# Design review: a nanobody against a Sphingomonadales DUF4262 domain-containing protein

Target, the DUF4262 domain-containing protein: MSDTETNTDAPLPGPDPQMAKAIVDHVAEHGCAVVNVPDPGVPDRSFSFSVGFEANVGQPEVLVYGLDKDLAQSIINEVFRQCRDENLELGDGQKINNLIDGYECMARMIDDPRARLTHFGLAAWYLREEQGKVLKRACQIAWPDPETRVYPWEKGCGEDIVEWQIGLYPRGGPK

Starting nanobody, numbered sequentially along its chain: QVQLQESGGGLVQAGGSLRLSCAASGNNLRNKITGWYRQAPGKEREFVAAIVGTNLISYADSVKGRFTISRDNAKNTVYLQMNSLKPEDTAVYYCASGEEKYWGQGTQVTVSS

Folding the sequences together gives this model.
């Protein structure tokens, strides 16, 4: 059940019509779309997020922070394939292999509804248009420090890695 | 299968510079973690630097500020620029890609005092 007063303040509604068509067409053809959002004021940092996971494979939408857009797109597309073809279920602490050769990743749930709305606006718009549902689940695919191979919430992760990979998930490890 | 070829090693005086190259054939390095490791005689192989994608780079503390890793995707090559070399940097340097599954044959770096 949505809070219509909070959720209907529409000064920033869905995408312009050309972007809307492109997303809908791409999701229809491929099962999901990937959107890259540069971080304003921080050169070379961006995040990428999915559109279509909830609608087409019944899993939370996914986000990757801090990796270049081409790699992030490859990661998100492979997570989608694993959900579709290998019954991957995305939950807090779920380890995911084969996203980057030589590198394990982990799903972390984004529990803050404001963080979900701020970062997944197009995905929320898409789910409402396709199924009349409010987006309530999203996760971030966390990647470990390349040297120490520990995650941002673990002892030993470099401070530069923690600062670069903005965590939208709760502080501390998965539950 | 990936074939990795290191080059650029040699003998250099302390304070000098060398640039190592790791050229890959067969497979694209873009979607792989690629790194440099080194092994001095009688010691375990140790991490030097790694690059993931185009913008994620990590260095061992012992080389920060002196070494720079980079990638040229058009040449499918990863580089290690080594400046302010010290005798302690003497080792065989190896390039590795993936889960350290693909290694080059190594290139000797010798830093004289």
């Amino acid at each position: 059940m949505s809070d219509t007063e909070t959720n209907t303040d529409a000064p920033l509604p869905g995408p312009d019509p050309q972007m809307a068509k492109a997303i809908v067409d791409h999701v229809a053809e491929h099962g999901c779309a990937v959107v890259n959002v540069p971080d304003p004021g921080v050169p070379d940092r961006s995040f990428s997020f999915s559109v279509g996971f909830e609608a087409n494979v019944g899993q939370p939408e996914v986000l990757v922070y801090g990796l270049d857009k081409d790699l992030a797109q490859s990661i998100i597309n492979e997570v989608f394939r694993q959900c579709r073809d290998e019954n991957l279920e995305l939950g807090d602490g779920q380890k995911i292999n084969n996203l980057i050769d030589g590198y394990e990743c982990m799903a972390r749930m984004i529990d803050d509804p404001r963080a979900r709305l701020t970062h997944f606006g197009l995905a929320a718009w898409y789910l409402r248009e396709e199924q009349g549902k409010v987006l309530k689940r999203a996760c971030q695919i966390a990647w470990p420090d390349p040297e120490t191979r520990v995650y941002p919430w673990e002892k030993g992760c470099g401070e530069d890695i923690v600062e670069w990979q903005i965590g939208l998930y709760p502080r501390g490890g998965p539950k | 299968q990936v074939q990795l070829q290191e080059s650029g090693g040699g003998l250099v005086q302390a304070g000098g510079s060398l640039r190592l190259s790791c050229a890959a054939s067969g497979n694209n390095l873009r979607n792989k973690i690629t790194g440099w490791y080194r092994q001095a005689p009688g010691k375990e192989r140790e991490f030097v630097a790694a690059i993931v994608g185009t913008n994620l780079i990590s260095y061992a503390d012992s080389v920060k500020g002196r070494f720079t890793i980079s990638r040229d995707n058009a040449k499918n090559t990863v580089y290690l620029q080594m400046n302010s070399l010290k005798p302690e940097d003497t080792a065989v340097y190896y390039c590795a890609s993936g889960e350290e599954k693909y290694w080059g044959q190594g290139t000797q770096v010798t830093v004289s005092s």

Every structure and effect on binding described here is a computed prediction, not a measurement.

## Isoleucine 33 to tryptophan

Swapping the binder's isoleucine 33 to tryptophan in CDR1 gives a poorer predicted binder. Ile33 makes a backbone hydrogen bond with target Asp101 and rests against Gly102, Tyr103 and Pro146. The variant cannot be placed reliably, perhaps because the indole is too bulky.

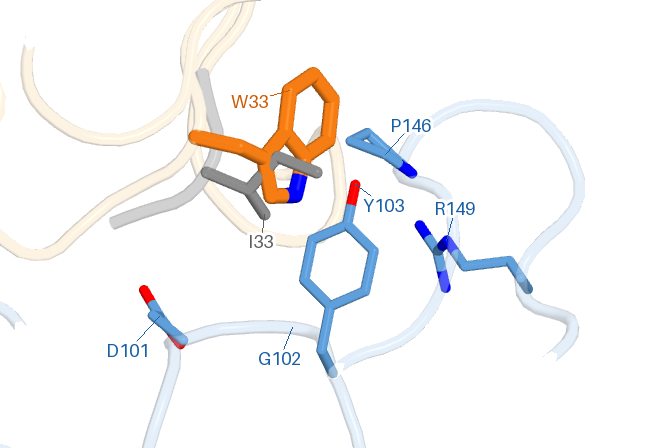
Isoleucine 33 to tryptophan, with the old side chain gray, the new one orange and target residues, including Asp101, Tyr103 and Pro146, blue. Each close-up shows one of several predicted models, with close polar atoms joined by dashes; the text goes by what most predictions agree on, which may be fewer bonds.

## Valine 52 to isoleucine

In CDR2, valine 52 to isoleucine also makes a poorer predicted binder than the start. Val52 touches target Ile100 and Pro146. Isoleucine adds just one carbon, yet no dependable complex emerges to show why it fares worse.

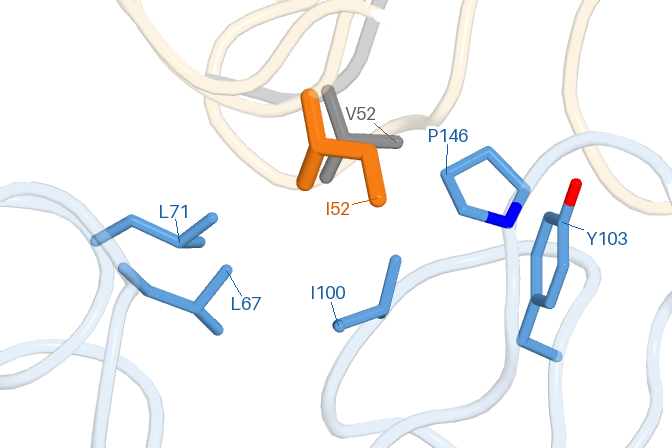
Valine 52 to isoleucine, near target Leu71, Ile100 and Pro146.

## Arginine 30 to tyrosine

With arginine 30 to tyrosine in CDR1, the nanobody is a poorer predicted binder, so the start remains the best design so far. Arg30 forms a salt bridge with target Asp70. Neutral tyrosine cannot reproduce that, and its own contacts are uncertain.

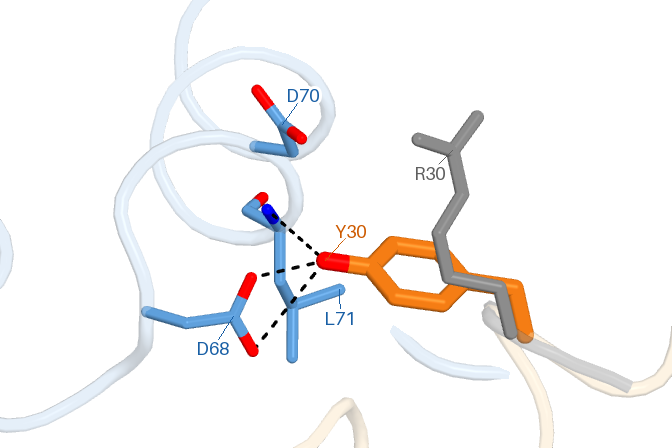
Arginine 30 to tyrosine, beside target Asp68, Asp70 and Leu71.

## Valine 52 to leucine and glycine 98 to arginine

Pairing valine 52 to leucine in CDR2 with glycine 98 to arginine in CDR3 yields a much better predicted binder, and both swaps carry forward. Leu52 keeps target Ile100 and trades Pro146 for Leu71. Where Gly98 only grazes the target, Arg98 hydrogen-bonds to Tyr103 and the Pro146 backbone and forms a salt bridge with Glu147.

Elsewhere, binder Arg30, Thr54 and Asn73 gain contacts with target Leu71, Asp68 and Asp70, respectively. Binder Ile33 loses its Asp101 backbone bond and Gly102 contact, and framework Phe47 leaves target Glu147. This variant cannot apportion credit between the swaps.

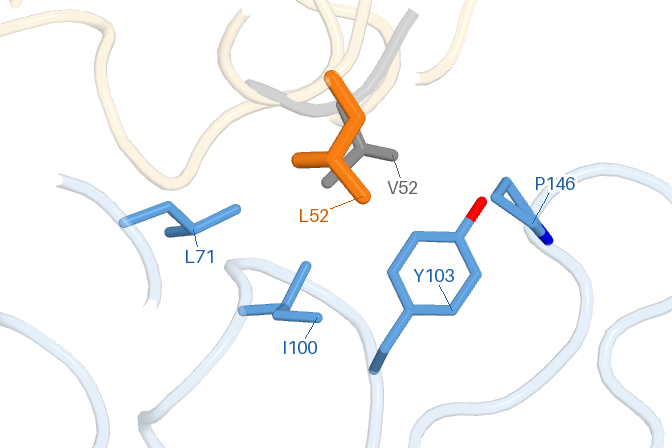
Valine 52 to leucine, among target Leu71, Ile100, Tyr103 and Pro146.

## Threonine 54 to isoleucine

The CDR2 swap threonine 54 to isoleucine produces a much poorer predicted binder than the best design so far. Thr54 hydrogen-bonds to target Asp68 through both backbone and side chain. The variant has no trustworthy placement, possibly because a larger, nonpolar group suits that carboxylate badly.

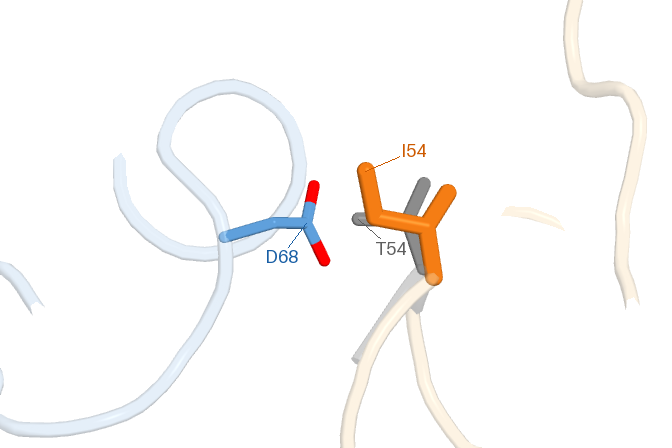
Threonine 54 to isoleucine, next to target Asp68.

## Asparagine 55 to tyrosine

A much poorer predicted binder results from asparagine 55 to tyrosine, also in CDR2. Asn55 hydrogen-bonds to the target backbone at Asp44 and Gly66. A large ring probably cannot match the compact amide's geometry, although the variant's structure is too uncertain to confirm this.

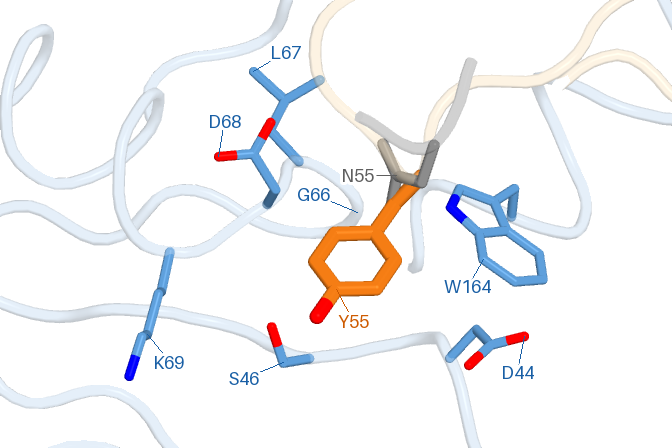
Asparagine 55 to tyrosine, near target Asp44, Gly66 and Trp164.

## Glutamate 99 to serine

Changing glutamate 99 to serine in CDR3 makes a better predicted binder, which becomes the best design so far. Glu99 touches target Gly102 and forms a salt bridge with Arg149, whereas Ser99 hydrogen-bonds to Asp101. Removing a negative charge near that aspartate may outweigh the lost bridge.

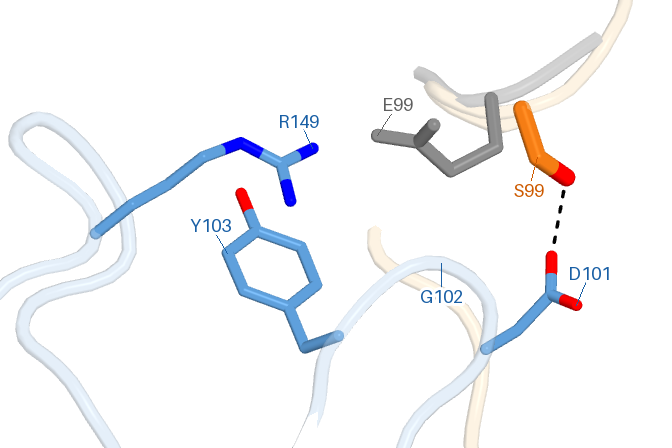
Glutamate 99 to serine, with target Asp101, Gly102 and Arg149.

## Isoleucine 33 to proline

Back in CDR1, isoleucine 33 to proline leaves a much poorer predicted binder. Ile33 lies against target Tyr103 and Pro146, while Pro33 meets Ile100, Asp101 and Tyr103. Binder Arg98 and Ser99 lose their hydrogen bonds to Pro146 and Asp101, suggesting that the rigid ring disturbs how neighboring CDR3 sits.

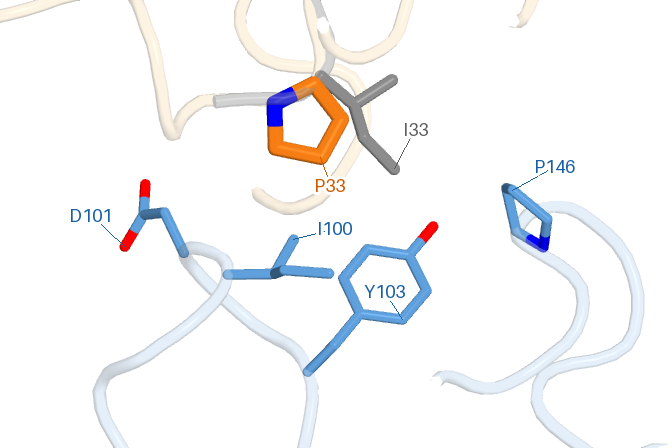
Isoleucine 33 to proline, among target Ile100, Asp101, Tyr103 and Pro146.

## Glycine 53 to isoleucine and arginine 98 to asparagine

The variant combining glycine 53 to isoleucine in CDR2 with arginine 98 to asparagine in CDR3 is a much poorer predicted binder. It lacks a reliable binding mode. Isoleucine may crowd target Asp68 and Leu71, which Gly53 just brushes, and asparagine lacks the reach and charge that Arg98 uses at Tyr103, Pro146 and Glu147. Either swap, or both, could be responsible.

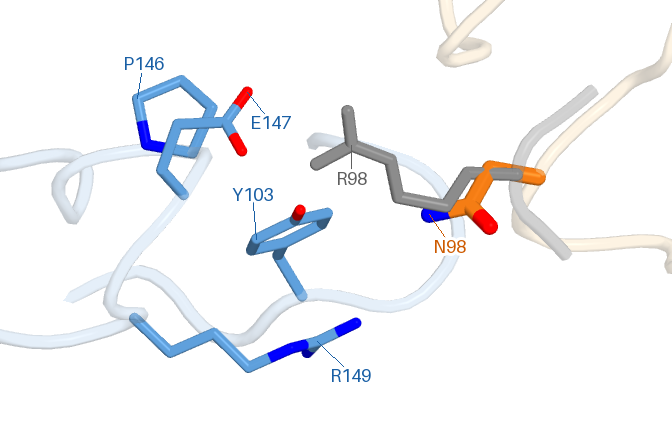
Arginine 98 to asparagine, overlaid on the earlier design's pose near target Tyr103, Pro146 and Glu147.

## Threonine 34 to isoleucine

Threonine 34 to isoleucine in CDR1 gives a better predicted binder and is kept. Neither residue touches the target consistently, and binder Thr54 loses a hydrogen bond to target Asp68, so the contacts do not explain the gain.

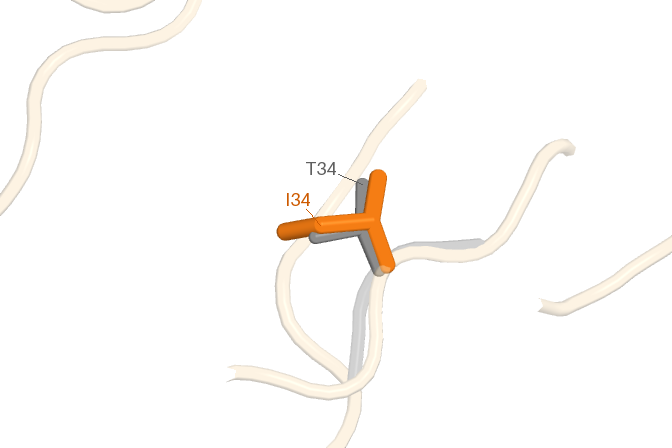
Threonine 34 to isoleucine, with no target residue close enough to draw.

## Leucine 52 to threonine

The nanobody becomes a much poorer predicted binder with leucine 52 to threonine. Leu52 nestles against target Leu71 and Ile100. Shorter, more polar threonine presumably covers this hydrophobic pair less well, though its position is not reliably modelled.

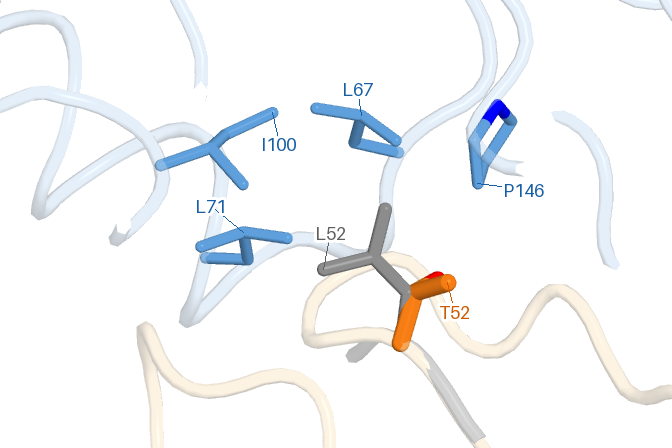
Leucine 52 to threonine, overlaid on the earlier design's pose near target Leu71 and Ile100.

## Asparagine 55 to methionine

Swapping asparagine 55 to methionine likewise makes a much poorer predicted binder. Met55 touches target Asp44 but forfeits the hydrogen bonds to the Asp44 and Gly66 backbone. Together with the tyrosine result, this suggests that the site needs a compact polar group.

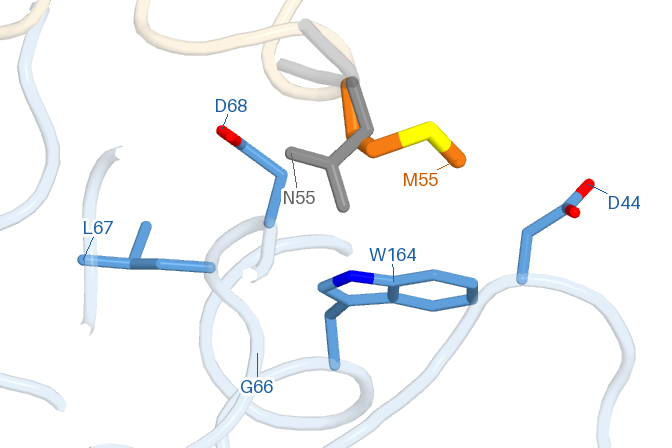
Asparagine 55 to methionine, beside target Asp44, Gly66 and Trp164.

## Arginine 30 to isoleucine

A better predicted binder comes from arginine 30 to isoleucine, and the swap carries forward. By this stage Arg30 leans on target Asp70 and Leu71 without its original salt bridge. Ile30 keeps both contacts and adds Ser74. A compact aliphatic group may fit this helix better than arginine or tyrosine, although the tyrosine result comes from an earlier design.

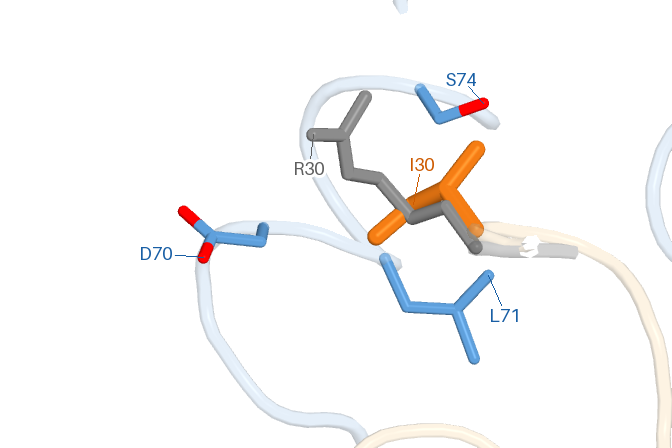
Arginine 30 to isoleucine, against target Asp70, Leu71 and Ser74.

## Leucine 52 to glutamine

With leucine 52 to glutamine, the variant is a much poorer predicted binder. Its placement is unresolved, but a polar amide is probably a weak substitute for leucine against target Leu71 and Ile100, even with ample reach.

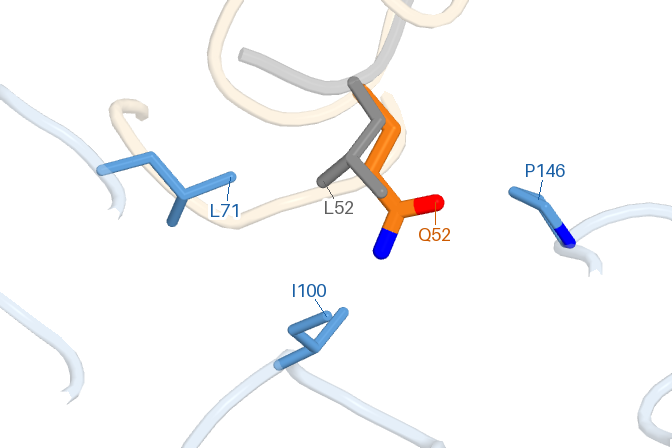
Leucine 52 to glutamine, overlaid on the earlier design's pose near target Leu71, Ile100 and Pro146.

## Serine 99 to arginine

Serine 99 to arginine yields a poorer predicted binder. Ser99 touches and hydrogen-bonds to target Asp101, while Arg99 forms a salt bridge with it and also reaches Gly102. These contacts do not account for the decline, though restraining a long side chain may carry a cost.

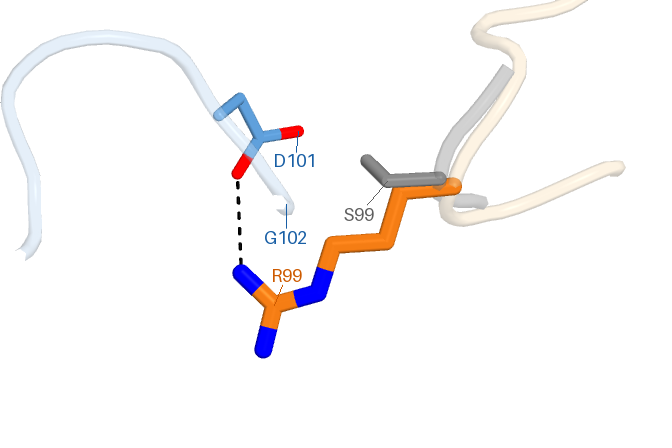
Serine 99 to arginine, beside target Asp101 and Gly102.

## Lysine 32 to glycine

In CDR1, lysine 32 to glycine produces a much poorer predicted binder. Lys32 lies along target Asp101 and pairs with its charge, whereas Gly32 hardly reaches it. Binder Ile33 regains contact with target Pro146, but Arg98 loses both hydrogen bonds and Ser99 its packing against Asp101. The lysine thus appears to help seat CDR3 too.

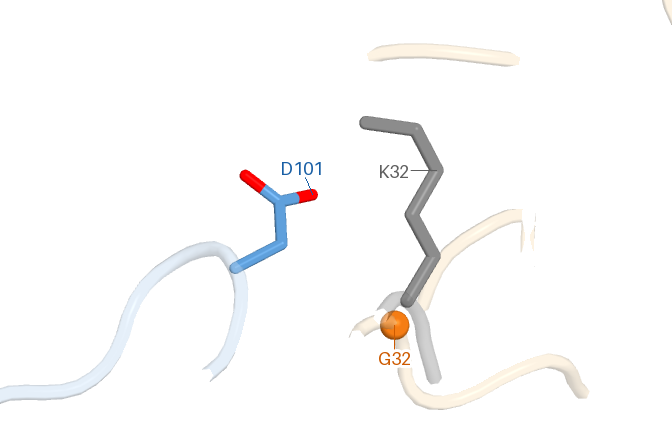
Lysine 32 to glycine, next to target Asp101.

## Arginine 98 to serine

Changing arginine 98 to serine leaves a much poorer predicted binder. The links to target Tyr103, Pro146 and Glu147 disappear, and Ser98 only skims Asp101. Binder Asn55 also loses its bond to target Asp44, and Ser99 its packing against Asp101. As a single swap, this supports a major role for Arg98 itself.

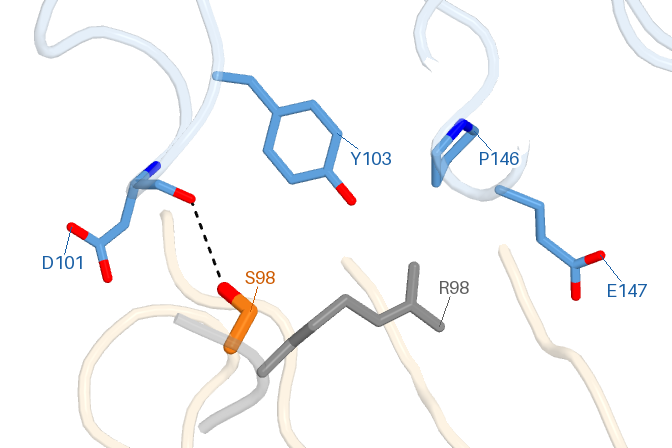
Arginine 98 to serine, with target Asp101, Tyr103, Pro146 and Glu147.

## The resulting design

The best design overall combines arginine 30 to isoleucine, threonine 34 to isoleucine, valine 52 to leucine, glycine 98 to arginine and glutamate 99 to serine. It is a much better predicted binder than the start, with a confidently modelled interface.

Final sequence: QVQLQESGGGLVQAGGSLRLSCAASGNNLINKIIGWYRQAPGKEREFVAAILGTNLISYADSVKGRFTISRDNAKNTVYLQMNSLKPEDTAVYYCASRSEKYWGQGTQVTVSS

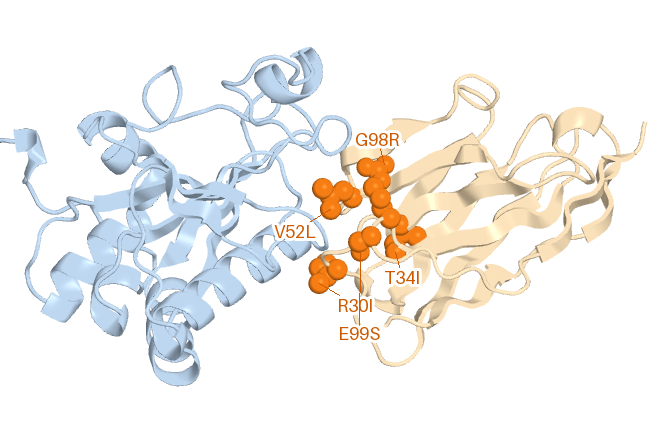
The final complex, with the target pale blue, the binder pale orange and side chains that differ from the start as orange spheres.

## What this target wants from a binder

The predictions favor positive charge at specific places: binder Lys32 against target Asp101, and Arg98 reaching Glu147, Tyr103 and Pro146. They favor aliphatic side chains around target Leu71, supplied by Ile30 and Leu52. Small polar residues suit the hydrogen-bonding sites: Thr54 at target Asp68, Asn55 at the Asp44 and Gly66 backbone, and Ser99 at Asp101. Binder Ile33 is preferred against target Tyr103, and Ile34 helps for reasons unclear. Binder Asn31, Leu56 and Asn73 also make modelled contacts but remain untested.

The predictions disfavor tryptophan or proline at binder position 33, tyrosine at 30, isoleucine or polar residues at 52, larger hydrophobic groups at 54 and 55, long charged residues at 99, and cutting back Lys32 or Arg98.